Student: Here are the two chains. The target is proteinase inhibitor I42 chagasin domain-containing protein, from Pseudomonadota (perhaps one domain of it): MDSPSLSIRSTASKRELVFSQRQDERFHVELKGFEVSASTDVWAYTDAAGLNNLFQELGSLDKPWQGDRSWGAIEGDFSLSATCTSLGSVTFRVKIRGAQGAPEEWEVSAGLVIEFGQLEQIARSSNAFFCT
The starting binder, a 93-residue minibinder: GKHRFKARVMYRDDGKNRNIEKEADSVNVRDLLGAYEVDVQLTIPSDITFFVIQLFDKNDGGALVARVPTVIKASSSSSSRRTIKVRVRVKKQ

Folding the sequences together gives this model.
Amino acid sequence: MDSPSLSIRSTASKRELVFSQRQDERFHVELKGFEVSASTDVWAYTDAAGLNNLFQELGSLDKPWQGDRSWGAIEGDFSLSATCTSLGSVTFRVKIRGAQGAPEEWEVSAGLVIEFGQLEQIARSSNAFFCT
Amino acid sequence: GKHRFKARVMYRDDGKNRNIEKEADSVNVRDLLGAYEVDVQLTIPSDITFFVIQLFDKNDGGALVARVPTVIKASSSSSSRRTIKVRVRVKKQ
């Protein structure tokens, strides 16, 4: 039956980042909707709370920040880095990697733009996805 | 010849605030009935308590054949790094 999902939609394109199928320390991540598509199953091991912690941190900020705030799965198959302009344009840099160590190894890296004001709702949705 | 494996170790380096991916120091393989016994030697910071070994079968297109989460106690030694050996069994296909 359907488990909850967490979806982050670009304000600049149809690009969408979707987390689904959370089970214990695992989840599925998919980037889709605009020019590039990639997906993988992620096993976060002992850092299963790490991605949710990132979204909670971002959602707690009262103004744009400097520098990167990021999370990555220990095996390097998924990472997310967030930067923000002074005007509140947030870019998520999404990296997804598959077939690591094999000749057909691949990597997709793409930006996904949202507005700073969306971070609170993303944090709430993230908490619903990861804590249930 | 001998059956060959490649091993990588992955761990979180809190001092650098990033995940580390590096090749194992060595991989030694014993060919047993029904399985390979693979000894993976790796060097990590002494304060690391969790890491994952990825093992790849070089005789089968580089396929990932094992993901080995490993929990260990932190070393109380003054040495900043330590060398660890992990034994992995890989069933033959």
How does this design sit on its target?

Tutor: Strands 1, 2, 5 and 6 of the binder face target strand residues W43 and G72 and three loop stretches: Y45 to D47, A73 to E75, and A99 to P103. At the centre, binder F50 packs against target Y45, T46 and I74. Beside it, V52 covers Y45 and E75, Q54 hydrogen-bonds to E75, and F56 lies on Q100 and G101. M10 rests on I74 and E75, and P69 on Y45. R67 packs on W43 and pairs its charge with E75, though target R26 is close by. At the edge, N19 hydrogen-bonds to the backbone of G72 and A73, and E21 forms a salt bridge with R97, which also sits uncomfortably near binder R8. The structures are models, and whether each edit helps or hurts binding is likewise a computed prediction that no experiment has checked.

Student: The first round makes two edits, R12→N on strand 1 and F50→K on strand 5. What happens?

Tutor: Predicted binding is reduced, so the starting design remains the running best. K50 still lies along Y45 and T46 but no longer covers I74. N12, like R12 before it, makes only slight contact. A likely reason is that a charged lysine suits greasy I74 less well than an aromatic ring, but the edits came together, so the blame can't be assigned.

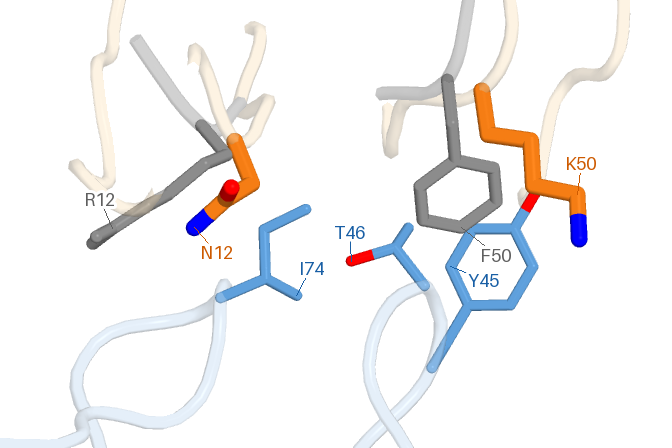
F50→K and R12→N beside target Y45, T46 and I74; old side chains are gray, new ones orange and target residues blue. Here and below, any dashes link polar atoms that lie close in one sampled model; the discussion ignores those that don't recur across predictions.

Student: Next come F50→Y, Q54→N and R67→N, all in one round. Do they help?

Tutor: No, the modelled interaction gets much weaker, and none of the three is kept. The model also can't settle on how this variant docks, so there are no new contacts to compare. What was at stake is clear: F50's packing and two partners of E75. Asparagine is shorter than glutamine, and unlike arginine it has no charge to offer E75, which may contribute.

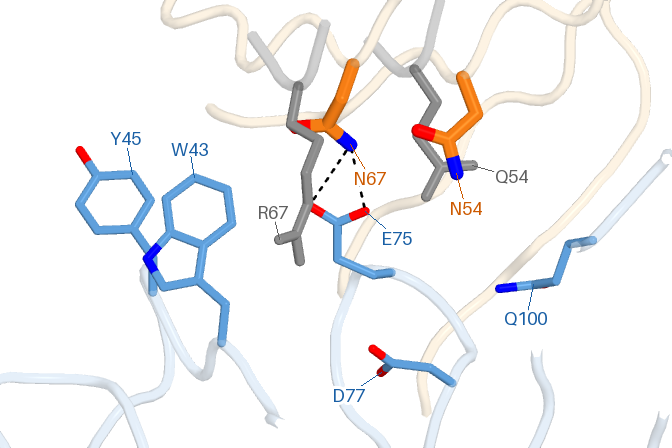
R67→N and Q54→N near target W43, Y45, E75, D77 and Q100.

Student: What about K6→Q on strand 1, G62→E in the loop after strand 5, and P69→R on strand 6?

Tutor: This trio is strongly inferior by the score, and the starting design stands. Once more the docking is too uncertain to read contacts from. Beforehand, K6 had no lasting contact, G62 only grazed G101 to P103, and P69 packed on Y45. Losing that proline's compact, nonpolar surface is one possible cause, but nothing here separates the three edits.

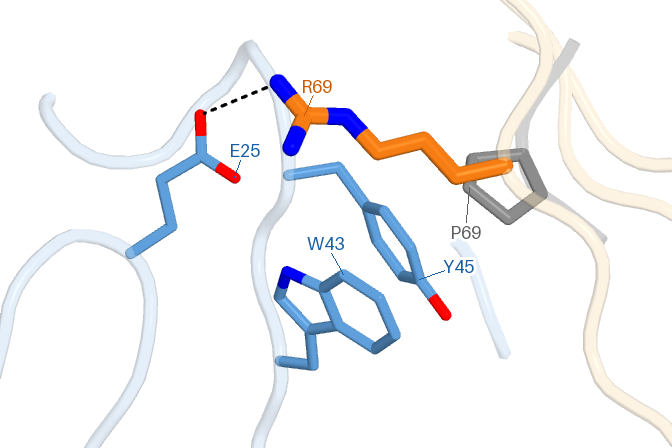
P69→R near target E25, W43 and Y45.

Student: The next round has M10→K, F50→L and R67→M. How does it fare?

Tutor: It is predicted to be strongly deleterious, and the running best doesn't change. This variant has no dependable pose either. Methionine at 67 can't replace arginine's charge pairing with E75, and leucine at 50 is nonpolar but lacks the ring. Either could matter, as could the lysine at 10, and the round can't rank them.

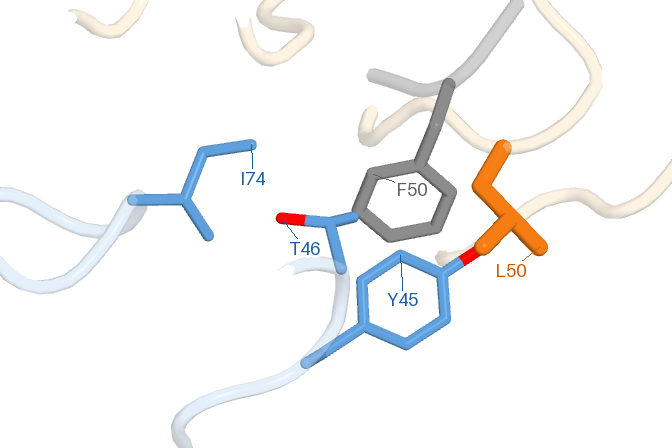
F50→L near target Y45, T46 and I74.

Student: Now two neighbours on strand 5 change: F50→T and V52→H.

Tutor: The predicted effect is negative, and both edits are dropped. T50 keeps only T46, giving up Y45 and I74. H52 does well on paper, packing on Y45, I74 and E75 and hydrogen-bonding to T46 and E75, while Q54 gains a hydrogen bond to Q100 and R67 a salt bridge with D77. My inference is that these polar gains don't make up for the small threonine's lost packing.

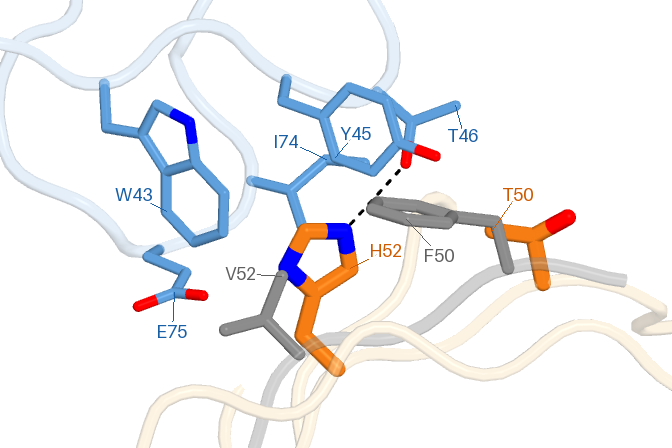
V52→H and F50→T among target W43, Y45, T46, I74 and E75.

Student: Then R8→H and Y11→W on strand 1, with G62→E in the loop.

Tutor: Inferior by the score, so the starting design is still the one to beat. The contacts don't explain why. H8 is no longer near R97's like charge, K6 gains a hydrogen bond to the backbone of G101, and N19 and V52 newly pack on I74. W11 and E62 touch the target as lightly as the residues they replace.

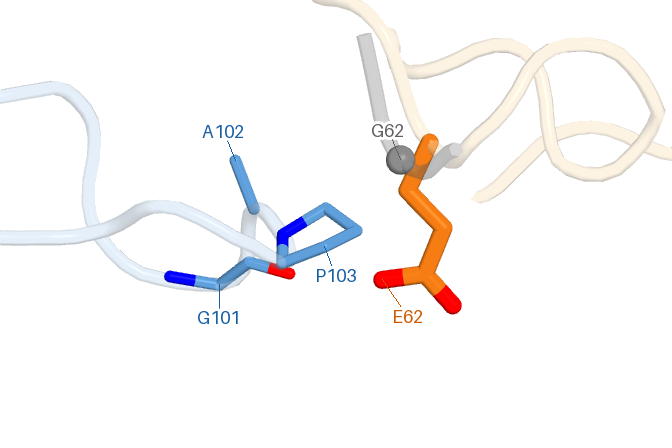
G62→E near target G101, A102 and P103.

Student: The next edit stands alone: F50→Y. That seems a small change.

Tutor: Small as it is, predicted binding is reduced, and F50 stays. Y50 packs on the same Y45, T46 and I74, and V52 even adds I74. The contact list therefore offers no explanation. Perhaps the added polar hydroxyl is unwelcome in a largely nonpolar spot, but that is only a guess.

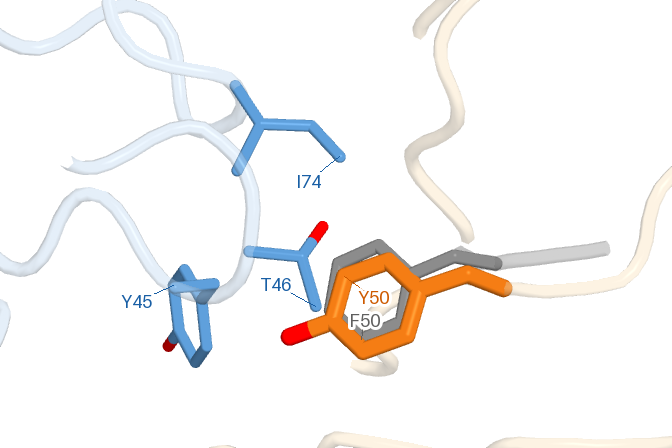
F50→Y against target Y45, T46 and I74.

Student: And the same swap further along the strand, F56→Y by itself?

Tutor: Predicted binding is essentially unchanged, so the edit isn't carried forward. Y56 still packs on Q100 and G101, and it adds a hydrogen bond to the backbone of Q100. The position seems to accept either ring, with the new bond bringing no clear benefit on its own.

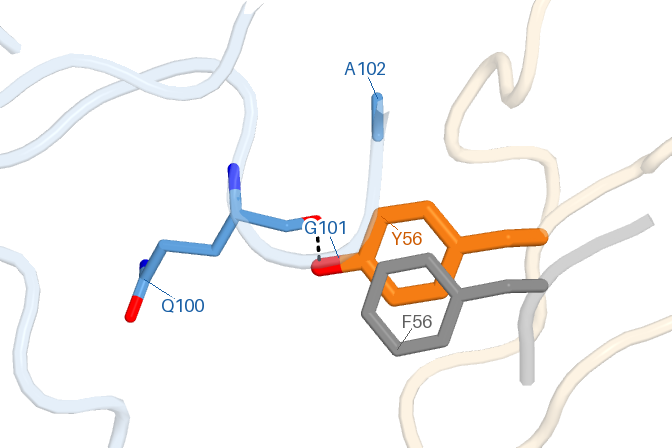
F56→Y beside target Q100, G101 and A102.

Student: R67→K, also alone, keeps the positive charge. Is that enough?

Tutor: Enough to be predicted neutral, though not to replace the running best. K67 keeps the salt bridge with E75 and packs on it, but leaves W43. V52 picks up I74, while Q54 no longer packs on E75. Keeping the charge probably preserves most of what matters here.

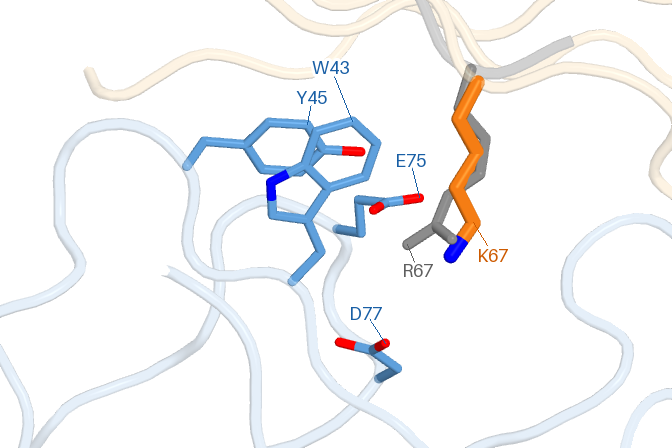
R67→K near target W43, Y45, E75 and D77.

Student: The next round combines F50→K, Q54→E and G61→P, the last in the loop after strand 5.

Tutor: The modelled interaction gets far weaker, and the starting design is kept. With no reliable pose, the new contacts are unknown. Q54 had been hydrogen-bonded to E75, so a glutamate there would set two negative charges near each other, a plausible problem. F50's ring is gone as well, and the effect of P61 can't be picked out.

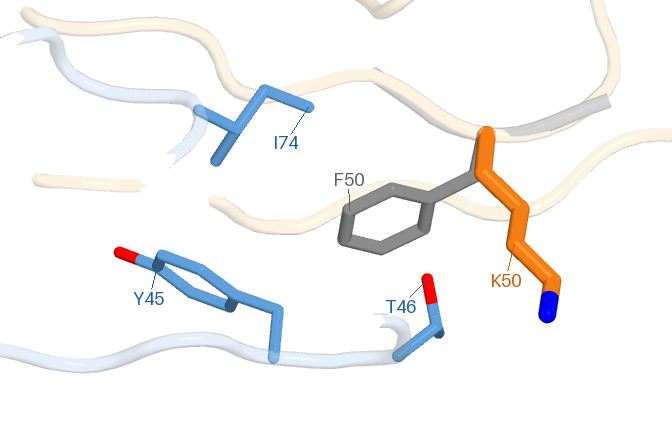
F50→K laid onto the earlier design's pose, with target Y45, T46 and I74.

Student: M10→Y on strand 1 is tried by itself. What does the ring do there?

Tutor: It is superior by the score, so Y10 is carried forward in a new running best. Tyrosine packs on I74 and E75, just as methionine did, and R8 no longer sits close to R97's like charge. Since this is a single edit, the gain belongs to it. A broad aromatic side chain may simply cover this patch better.

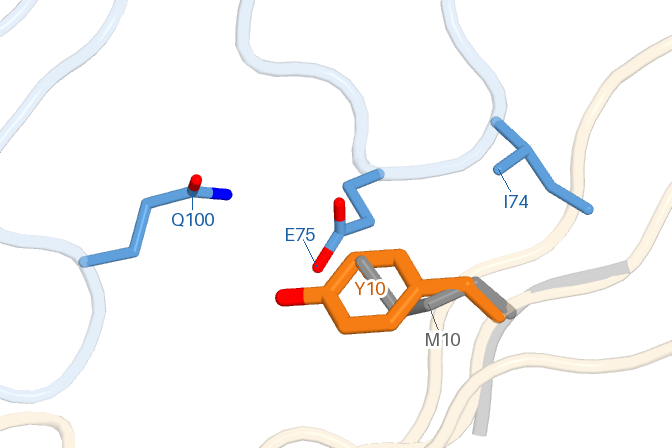
M10→Y over target I74, E75 and Q100.

Student: With Y10 in place, G61→D is next.

Tutor: The prediction barely moves, and G61 stays. D61 brushes A102 and P103 as lightly as glycine did, and R8 is back near R97. A side chain with so little contact has little to gain or lose.

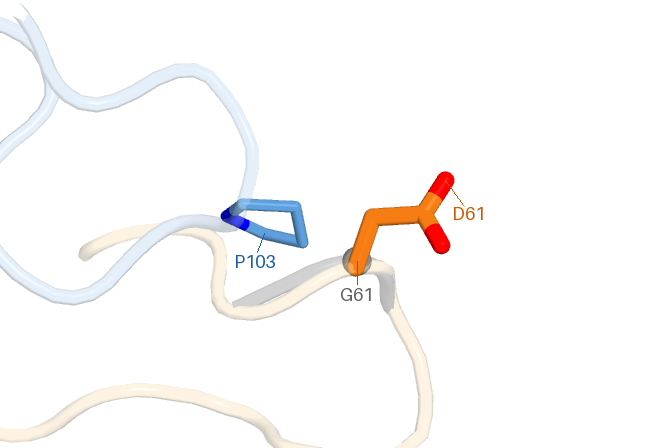
G61→D near target P103.

Student: Two strand 5 edits follow: Q54→W and F56→Y.

Tutor: Predicted binding is improved, and both join the running best. W54 keeps the hydrogen bond to E75 and packs on both E75 and Q100, while Y56 again bonds to the backbone of Q100. Elsewhere, K6 reaches the backbone of G101, R12 forms a salt bridge with D47, and N17 replaces N19 in bonding to the backbone of G72. The salt bridge from E21 to R97 is lost. F56→Y was neutral alone, which points towards the large tryptophan, but W54 was never tested separately.

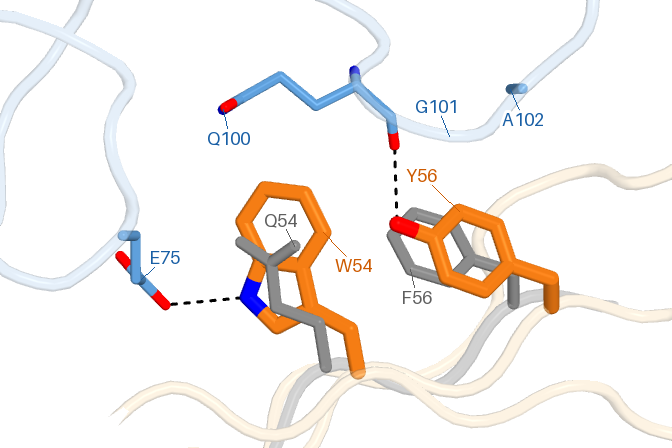
F56→Y and Q54→W around target E75, Q100, G101 and A102.

Student: On that design, K6→F and R67→K are made together.

Tutor: Predicted to be deleterious, so K6 and R67 are retained. F6 has no steady contact, which costs the hydrogen bond to G101. K67 holds its salt bridge with E75 but drops R67's hydrogen bond to Y45, and R12 loses D47. R67→K was neutral in the earlier background, so K6→F is the likelier cause, though not a proven one.

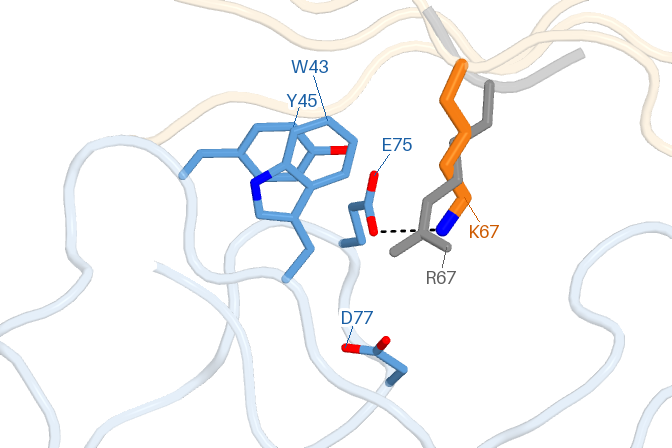
R67→K near target W43, Y45, E75 and D77.

Student: Next, R8→Q and F50→E.

Tutor: The predicted effect is strongly negative, and neither is kept. E50 holds on to Y45 and T46 but not I74, V52 stops packing on E75, and K6 loses its bond to G101. Q8 touches nothing steadily, where R8 had only grazed Q100 and G101. Putting a negative charge in place of a nonpolar ring is the probable culprit, although the edits weren't separated.

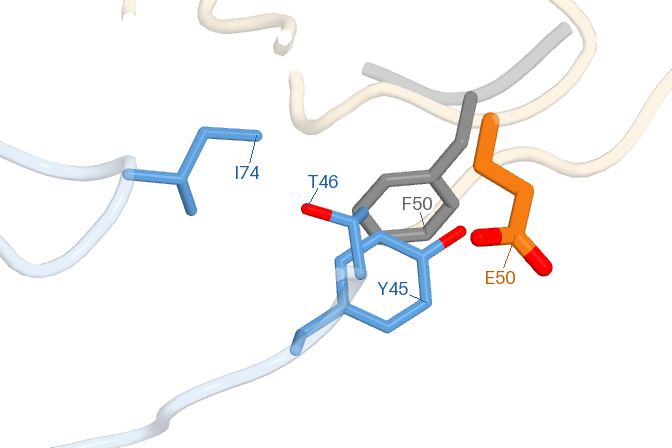
F50→E near target Y45, T46 and I74.

Student: Then K16→R, L42→F and D60→N, on strands 2 and 4 and in the loop after strand 5.

Tutor: Predicted binding is unchanged, and so is the running best. None of these positions has steady contact with the target before or after. V52 loses its packing on E75, with no visible penalty.

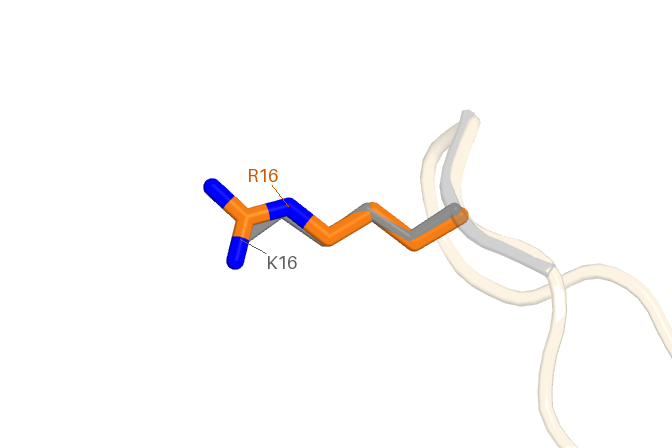
K16→R, with no target residue close enough to be drawn.

Student: And R18→K on strand 2 with G61→P and A63→K in the loop?

Tutor: The modelled interaction gets stronger, and all three are carried forward. P61 now packs on P103, which G61 only grazed, and R8 settles onto Q100 and G101. K18 and K63 have no steady contact. The nonpolar match between the two prolines may help, but the credit belongs to the trio.

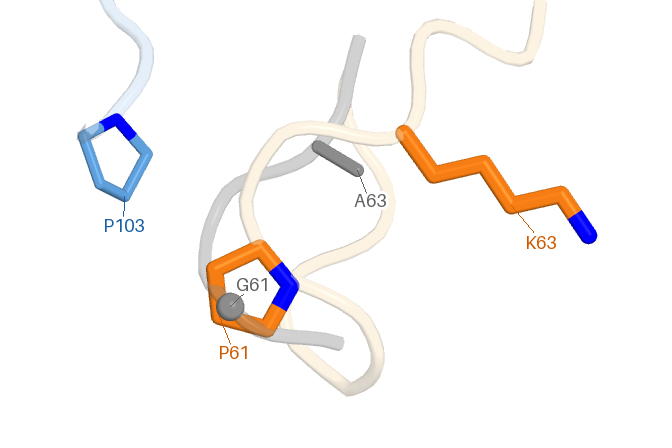
G61→P and A63→K near target P103.

Student: So which design comes out on top?

Tutor: This last one, predicted to be far better than the start. It carries M10→Y, R18→K, Q54→W, F56→Y, G61→P and A63→K: GKHRFKARVYYRDDGKNKNIEKEADSVNVRDLLGAYEVDVQLTIPSDITFFVIWLYDKNDPGKLVARVPTVIKASSSSSSRRTIKVRVRVKKQ

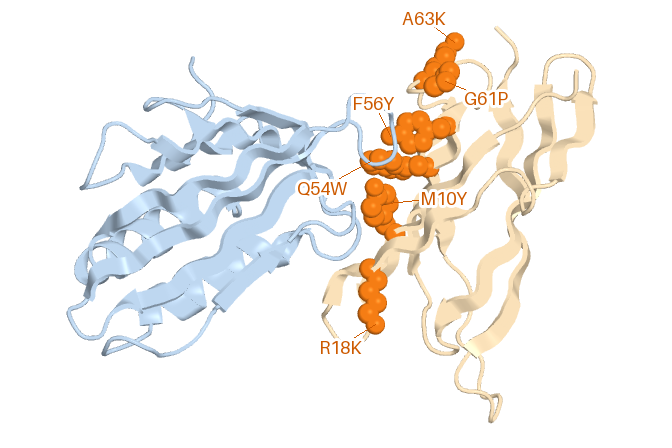
The whole final complex, target in pale blue and binder in pale orange, with the side chains that differ from the start as orange spheres.

Student: What does this target want from a binder, then?

Tutor: The predictions favor a nonpolar, aromatic centre ringed by well-placed polar and charged contacts. Position 50 should stay phenylalanine: tyrosine lost when tried alone, and lysine, threonine, leucine and glutamate all appeared in losing combinations. Position 10 favors tyrosine over I74 and E75. Position 54 seems to suit a large tryptophan beside E75 and Q100, while asparagine and glutamate there came only in poor combinations. Position 56 takes either phenylalanine or tyrosine.

Around that centre, position 67 seems to need a positive charge for E75. Lysine can stand in for arginine, but uncharged asparagine and methionine featured in large losses. K6, reaching the backbone of G101, and R12, pairing with D47, look worth keeping, as does P69 against W43 and Y45. At 61, proline belongs to the best design but also to one poor combination, so its value remains tentative.

What to avoid, above all, is a polar or charged replacement for F50. Be wary, too, of counting contacts: V52→H gained hydrogen bonds in a round that still lost, and F50→Y kept every contact yet scored lower.